Antibody mutations against a bacterial XRE family transcriptional regulator

A surface that mixes charged side chains with exposed hydrophobic ones, across both helices and loops, asks a binder to cover greasy patches without stranding a charge. The site on this bacterial XRE family transcriptional regulator posed that problem for an antibody Fv. Binding was never measured, and every structure and effect described here was a computed prediction.

Target sequence: MNKAVQPARSVRWQASHISEARNRVGLPQADFAALLGVSVRTLQDWEQGRRNPSGAAQTLLRVAMLYPETLRDLTSQDATA

Starting antibody: VH: QVQLQQSGPRLVRPSQTLSLTCAISGDSVSSSSAIWNWIRQSPSRGLEWLGYTLYSSSWLNDYAVSVKSRITVNPDTSRNQFTLQLNSVTPEDTALYYCARFGIRGAEDYWGQGTLVTVSS VL: QSALTQPASVSGSPGQSITISCTGTSSDIGGFGLVSWYQQHPDKAPKVLLYYVSKRASGVSSRFSGSKSGNTASLTISGLQAEDQADYHCSSLGGVFDWVFGGGTKLTVL

Co-folded model of the target and the binder:
């Protein structure tokens, strides 16, 4: 007998919040997608609300919203090392 | 020295709209470091986050799923305040309502004094 | 129904240490969830004690400490004092800026 399974709370990401995370870091879509480890098409889908972010990308999006300078510093160090 | 002063009715009839105002001093509602929230508290539900407004490069909003179809949180930059509108209230919306400023990175939360709203005929 | 689970009540004697638990999921506390703890005395607004799991807010005694492991965050109050008698709430980020709260714990100091 299956018991009702209470669904886990899912993280909800609005398209506007994803675009704002990218704007805070200051990267174009291609570079931001690379930072997140996803394709540009995937990021475009997220920013248009067609798909929801998953996995490690959710964590990186939170960091982008809260600490965009940290992500900018990391990409600068990778570029200029 | 951020202070939040709440105002609004304490009694609302079922099916009407609950409207509350939170006036801000010591900060701007358009501050990029602040998130402006409404939270309510009742014996049956405890603290319940309802929604926020926040300014970044644009105004961003989000609302709790439980109230999303009935709620609006609006900033008013000319009066330096933000409002809650909750439509179609029922007695289950009876609660102590708080406005709160949360820092965008945490810390230094500021809460209004609370407004006990009763929804009753 | 609170999104995070706290015990309804906890009690202790002056001078003891007590711990209040707050259990969520991998989507909030267990993930990148930023955990906060609030103290609320009767007829007062909640007051933040801890944020980022373990960082004390300005002016908060070092008797208050926080940690998390897996999906459970903990508030520990050492050297319990009569004025610590209050309700304690946990919260976590569940999304970008949306918060989820625990049901609250009433601490009684015997």
């Amino acid at each position: 007998m299956n018991k009702a399974v209470q669904p886990a709370r899912s993280v909800r990401w609005q398209a506007s919040h994803i675009s704002e995370a990218r704007n805070r870091v200051g990267l174009p879509q291609a570079d931001f997608a690379a930072l997140l480890g996803v394709s540009v098409r995937t990021l475009q889908d997220w920013e248009q609300g067609r798909r929801n972010p998953s996995g490690a990308a959710q964590t990186l999006l939170r960091v982008a919203m809260l600490y965009p300078e940290t992500l900018r510093d990391l990409t600068s160090q990778d570029a200029t090392a | 020295q951020v202070q939040l002063q709440q105002s609004g009715p304490r009694l609302v009839r079922p099916s009407q709209t609950l409207s509350l105002t939170c006036a801000i001093s010591g900060d701007s509602v358009s501050s990029s470091s602040a998130i402006w929230n409404w939270i309510r508290q009742s014996p049956s539900r405890g603290l319940e986050w309802l929604g926020y407004t926040l300014y970044s490069s644009s105004w961003l909003n989000d609302y709790a799923v439980s109230v999303k179809s009935r709620i609006t949180v609006n900033p008013d930059t000319s009066r330096n305040q933000f409002t809650l509108q909750l439509n179609s209230v029922t007695p289950e919306d009876t609660a102590l309502y708080y406005c709160a400023r949360f820092g965008i990175r945490g810390a230094e939360d500021y809460w209004g004094q609370g407004t006990l709203v009763t929804v009753s005929s | 129904q609170s999104a995070l689970t706290q015990p309804a009540s906890v009690s202790g004697s002056p001078g003891q240490s007590i711990t209040i638990s707050c259990t969520g999921t991998s989507s909030d506390i267990g993930g990148f969830g930023l955990v906060s703890w609030y103290q609320q005395h009767p007829d007062k607004a909640p007051k933040v004690l801890l944020y980022y799991v373990s960082k004390r807010a300005s002016g908060v005694s070092s008797r208050f400490s926080g940690s998390k492991s897996g999906n459970t965050a903990s508030l520990t109050i050492s050297g319990l004092q009569a004025e610590d008698q209050a309700d304690y709430h946990c919260s976590s980020l569940g999304g970008v800026f949306d918060w989820v709260f625990g049901g609250g714990t009433k601490l009684t100091v015997l």

Numbering ran sequentially along each chain, not by an antibody scheme. Antibody residues are marked heavy or light, and all others belong to the target. Each candidate was built on the incumbent, the best design so far, and compared with it.

The first candidate combined heavy S57T, light G94F and light G95L. Heavy S57 had hydrogen-bonded to E20, light G94 had a backbone hydrogen bond with R62, and light G95 grazed V11 and R62. The set was expected to make little difference and was not kept. The threonine held E20 and reached N23, the phenylalanine met V11, and the leucine lay against W13 and R62. However, the antibody shifted and lost contacts with Q14 and L66, perhaps cancelling those gains.

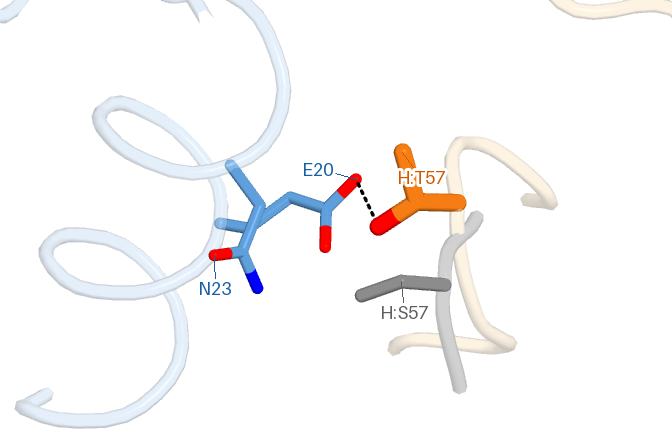
Heavy S57T beside target E20 and N23, with the old side chain gray, the new one orange and target residues blue. Dashes in these pictures mark polar contacts in a single prediction; the description keeps to bonds found in a majority of the models.

Light D28Q, light F32Q and light Y52F came next, replacing residues that respectively brushed R9, rested on R62 and hydrogen-bonded to Y67. Together they were expected to hurt and were dropped. No reliable pose emerged, so the loss of a charge, a ring and a hydroxyl could not be weighed separately.

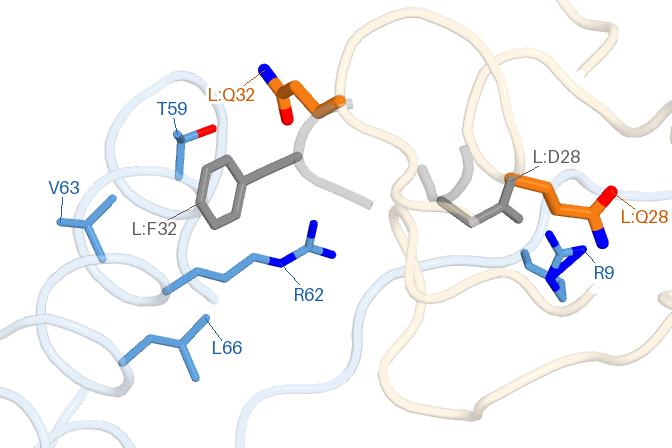
Light F32Q and light D28Q, overlaid on the incumbent's pose near target R9, T59, R62, V63 and L66.

Heavy S33Y enlarged a CDR-H1 serine that had no lasting target contact. This mutation was expected to hurt, leaving the starting design in place. The antibody could not be placed with confidence, and no contact explained why.

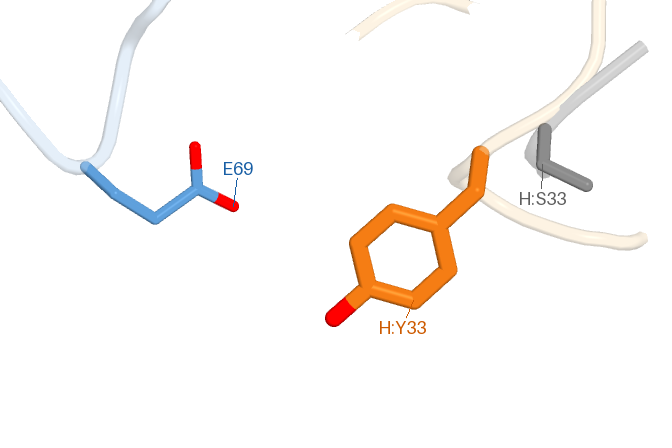
Heavy S33Y with target E69.

Light Y52R replaced the CDR-L2 tyrosine that hydrogen-bonded to Y67. It was expected to help, and this candidate became the incumbent. The flexible, positively charged arginine only skimmed Y67, so direct contact did not account for the gain.

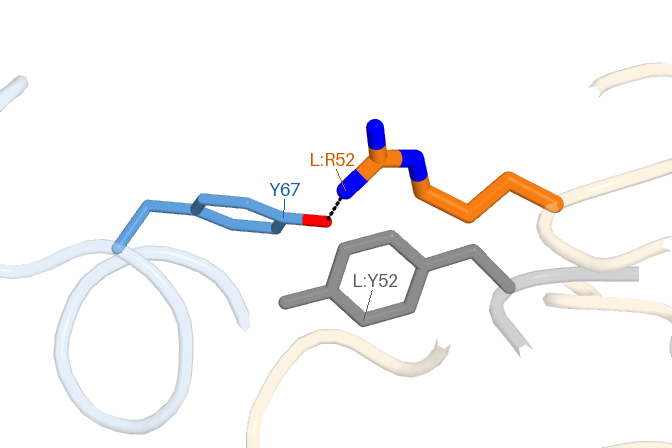
Light Y52R beside target Y67.

Heavy R105H was tried with light D28Q and light V100D. Heavy R105, in CDR-H3, had hydrogen-bonded to the L66 backbone, leaned on Y67 and formed a salt bridge with E69; neither light residue steadily touched the target in this incumbent. The combination was expected to hurt and was discarded. The histidine stayed on Y67 but lost L66 and E69, while light D100 paired with R9. A shorter, mostly neutral histidine probably suited the acidic E69 less well, although that mutation was not isolated.

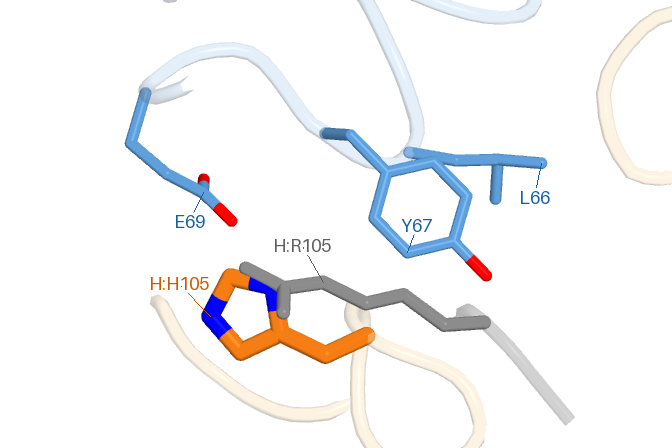
Heavy R105H with target L66, Y67 and E69.

Another candidate carried heavy L54F, light F32L and light G95D. Heavy L54 had scarcely reached R24, light F32 covered R62, V63 and L66, and light G95 had a backbone hydrogen bond with R62. These mutations were expected to help, and all were carried forward. Heavy F54 settled against M65, light L32 retained R62, and light D95 made a salt bridge with R62 and a backbone hydrogen bond with W13. A ring against methionine and an acid beside arginine were both plausible contributors.

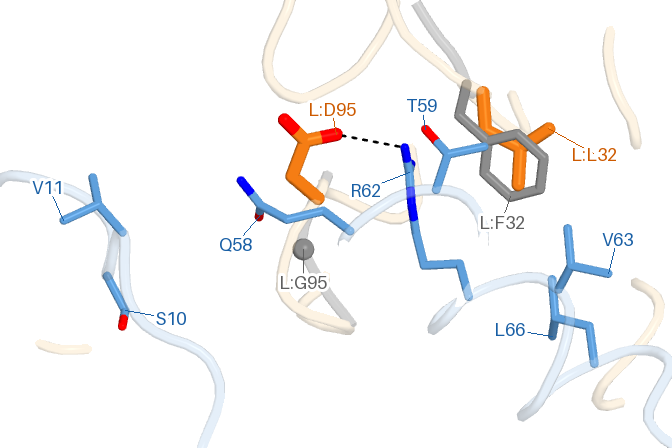
Light F32L and light G95D among target S10, V11, Q58, T59, R62, V63 and L66.

Heavy L60H altered a CDR-H2 leucine nestled against the helical residues S16, H17 and E20. On its own it was expected to hurt greatly, and the leucine stayed. No dependable pose remained, suggesting that a flat, polar ring could not reproduce the branched leucine's fit against this helix.

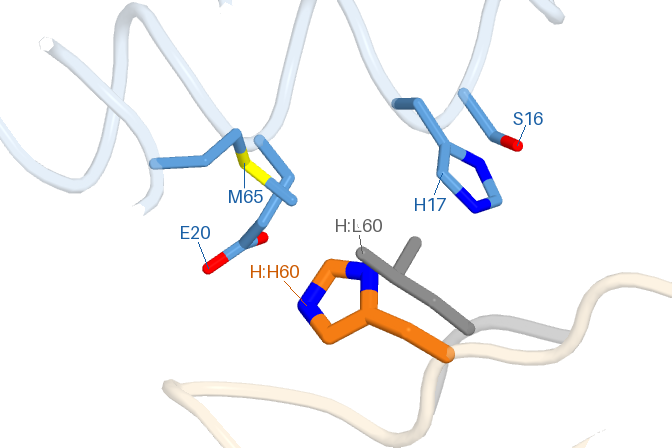
Heavy L60H, overlaid on the incumbent's pose near target S16, H17, E20 and M65.

Heavy S33Y was then revisited on the current incumbent, where the serine still lacked a steady partner. This time it was expected neither to help nor to hurt, and it was not adopted. The tyrosine found no partner either. Elsewhere heavy S57 reached N23, light L32 met T59 and light D95 met Q58, showing that added contacts need not improve a prediction.

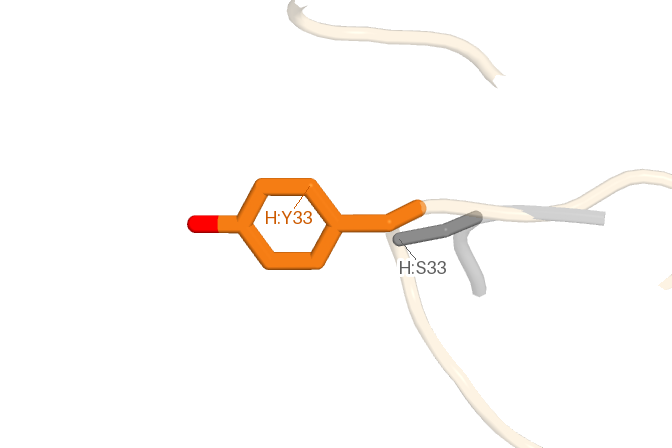
Heavy S33Y, with no target residue near enough to draw.

Heavy L60N and light F97Y changed the leucine on S16, H17 and E20 and a CDR-L3 phenylalanine seated on W13, M65 and L66. The pair was expected to hurt severely and was rejected. The pose became uncertain. Both mutations put polar groups where hydrocarbon had packed, a likely cost if those groups shed water without finding partners.

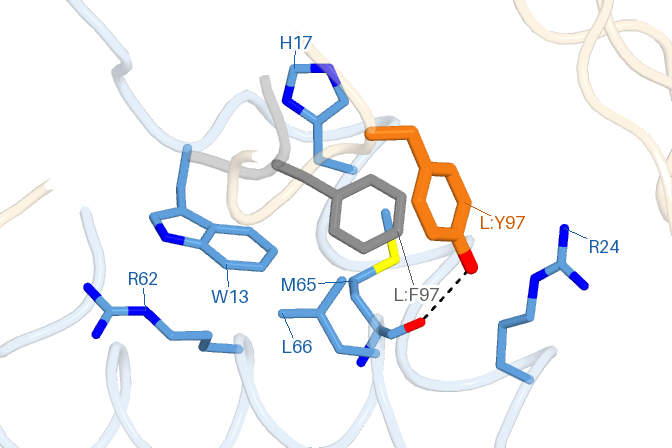
Light F97Y with target W13, H17, R24, R62, M65 and L66.

Heavy S58N, light L34K and light D98R followed. The serine had hydrogen-bonded to E20, the leucine touched L66, and the aspartate formed a salt bridge with R9. Expected to hurt, this candidate was set aside. The lysine still lay on L66, but the asparagine hardly reached E20 and the arginine merely brushed S10, R12 and Q14. Reversing a charge beside R9 and losing the bond to E20 could each have contributed.

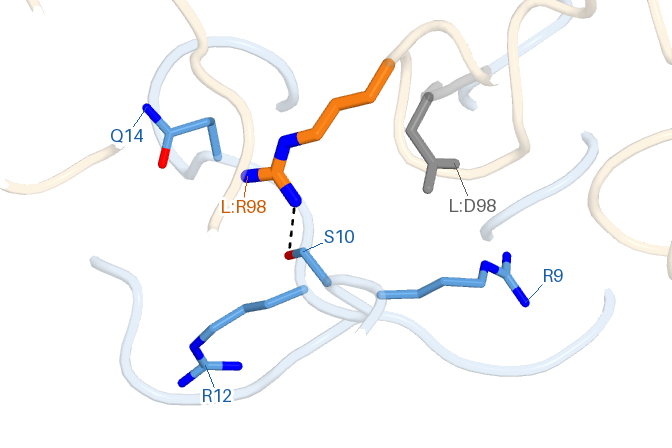
Light D98R near target R9, S10, R12 and Q14.

Light L32Y put a ring back at the CDR-L1 position resting on R62. The change was expected to hurt, so leucine was retained. The tyrosine contacted T59 as well as R62, but heavy V65 lost S10 and light V96 lost V11. Its bulk may have eased the antibody away from that target loop.

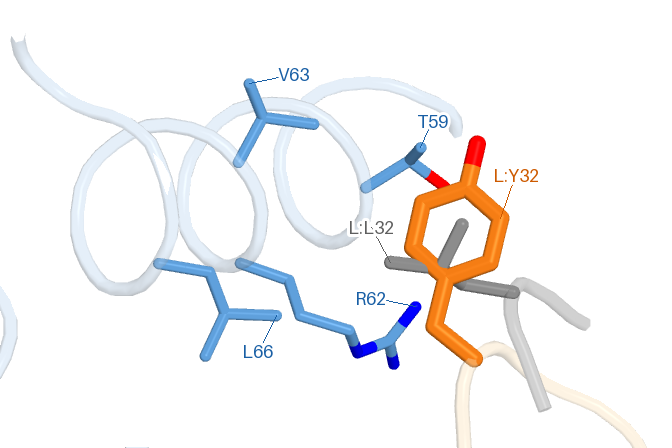
Light L32Y beside target T59, R62, V63 and L66.

Light L93I and light F97N both lay in CDR-L3, where the leucine touched L66 and the phenylalanine covered W13, M65 and L66. They were expected to hurt badly and went no further. The antibody took a different pose, with the isoleucine on Y67 and the asparagine in a backbone hydrogen bond with R62. A small amide was probably a poor substitute for a ring on this hydrophobic patch.

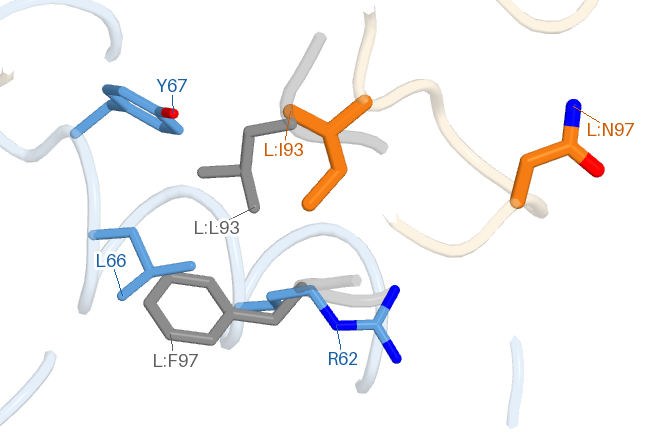
Light F97N and light L93I near target R62, L66 and Y67, with the incumbent overlaid on the candidate's pose.

Heavy L60Y was paired with heavy N61M, replacing the leucine on S16, H17 and E20 and an asparagine with a backbone hydrogen bond to Q14. This pairing was expected to hurt greatly, and the incumbent stood. In a changed pose, the tyrosine lay on H17 and M65 while the methionine grazed A8, R9 and S10. The larger ring may not have fitted the leucine's space.

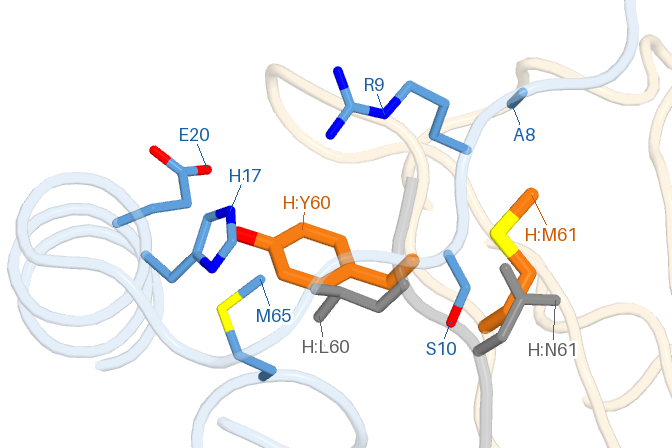
Heavy L60Y and heavy N61M near target A8, R9, S10, H17, E20 and M65, with the incumbent overlaid on the candidate's pose.

Heavy F54L, heavy S57Y and light V96L were made together. The phenylalanine had touched M65, the serine hydrogen-bonded to E20, and the valine lay along S10, V11, R12 and W13. The trio was expected to hurt substantially and was abandoned. Heavy L54 only skimmed R24, heavy Y57 spread over E20, N23 and R24 but kept just its backbone hydrogen bond, and light L96 met W13 and H17. Heavy S56 also lost its bond to R24, so crowding of closely fitted small residues was one possible cause.

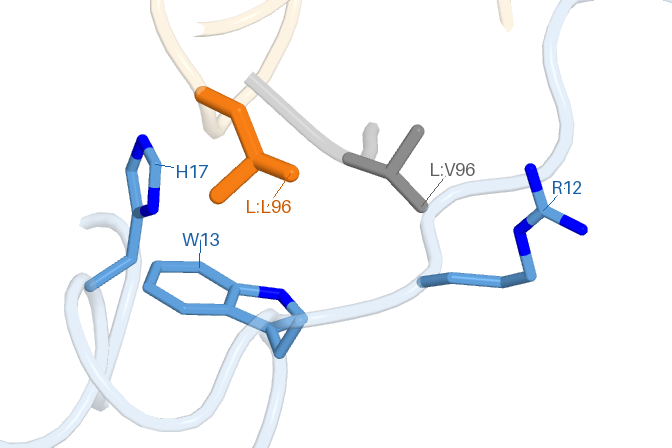
Light V96L near target R12, W13 and H17, with the incumbent overlaid on the candidate's pose.

Heavy L60G and heavy R105I replaced the leucine on S16, H17 and E20 and the arginine on Y67 and E69. They were expected to hurt severely and were not kept. No trustworthy pose was found. Glycine offered no side chain to pack and isoleucine no charge for E69, which probably weakened separate parts of the interface.

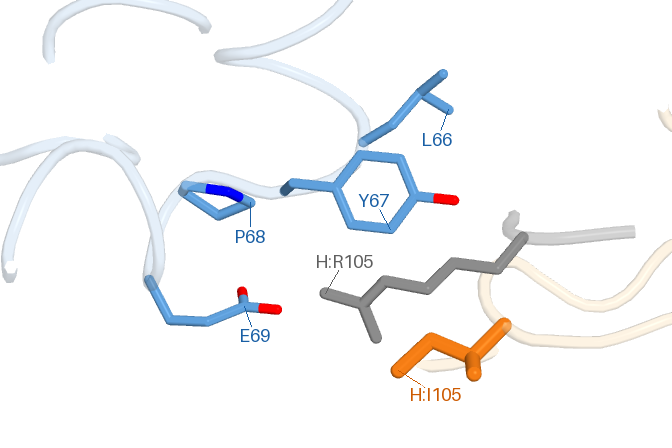
Heavy R105I, overlaid on the incumbent's pose near target L66, Y67, P68 and E69.

Heavy S33Y was next combined with heavy I35F, at CDR-H1 positions that had no steady target contact. The pair was expected to help and entered the incumbent. Neither ring engaged the target steadily, but heavy S32 gained a backbone hydrogen bond with R24, heavy S57 reached N23 and light L32 met T59. Meanwhile heavy F54 left M65, light L93 left L66 and light D95 lost W13. Because heavy S33Y alone had been neutral on the same incumbent, heavy I35F appeared to matter, alone or with the tyrosine, perhaps by reshaping the loop.

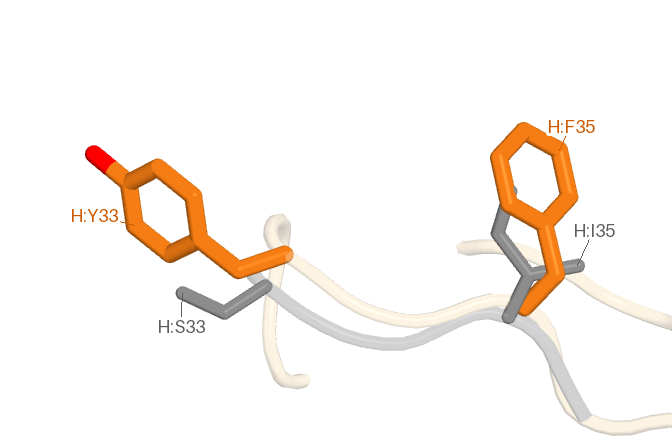
Heavy S33Y and heavy I35F, with no target residue near enough to draw.

Heavy S58H, heavy L60H and light D28W replaced a hydrogen-bond partner of E20, the leucine on S16, H17 and E20, and an aspartate now salt-bridged to R9. This candidate was expected to hurt greatly and was rejected. Heavy H58 lost steady contact, heavy H60 kept S16 and E20 but not H17, and light W28 lay against R9 without pairing its charge. The result agreed with the earlier heavy L60H candidate, though the lost polar contacts may have added to it.

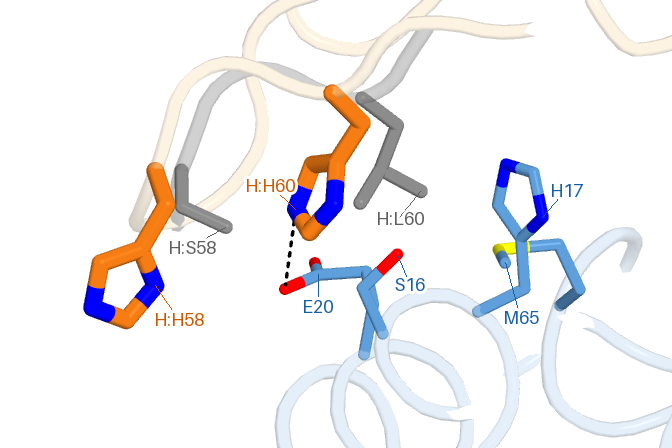
Heavy L60H and heavy S58H with target S16, H17, E20 and M65.

The best design overall carried heavy S33Y, heavy I35F, heavy L54F, light F32L, light Y52R and light G95D. Together these were expected to help greatly relative to the start, although the modelled interface was only moderately certain.

Final antibody: VH: QVQLQQSGPRLVRPSQTLSLTCAISGDSVSSSYAFWNWIRQSPSRGLEWLGYTFYSSSWLNDYAVSVKSRITVNPDTSRNQFTLQLNSVTPEDTALYYCARFGIRGAEDYWGQGTLVTVSS VL: QSALTQPASVSGSPGQSITISCTGTSSDIGGLGLVSWYQQHPDKAPKVLLYRVSKRASGVSSRFSGSKSGNTASLTISGLQAEDQADYHCSSLGDVFDWVFGGGTKLTVL

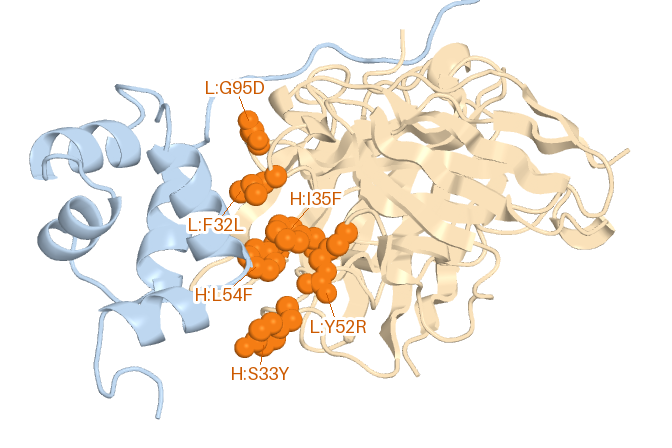
The whole final complex, with the target pale blue, the antibody pale orange and side chains that differ from the start as orange spheres.

The predictions favored a binder with hydrophobic anchors surrounded by matched polar groups. The clearest anchor was leucine at heavy 60, against S16, H17 and E20: every candidate replacing it fared far worse, though only histidine was tested alone. Phenylalanine at light 97, over W13, R62, M65 and L66, and valine at light 96, along V11 to W13, had support from combined mutations only.

Around these, the favored design kept small hydroxyl side chains at heavy 56 to 58 for E20, N23 and R24, arginine at heavy 105 for Y67 and E69, and acids at light 28 and light 98 for R9. Single mutations favored leucine over tyrosine at light 32, and arginine over tyrosine at light 52, where it ultimately hydrogen-bonded to Y67. Light 93 to 95 held R62 through backbone hydrogen bonds, without the earlier salt bridge, and the CDR-H1 rings seemed to act indirectly. The predictions generally disfavored candidates that made the anchors polar or changed their size, removed paired charges, or put rings in place of the serines facing E20.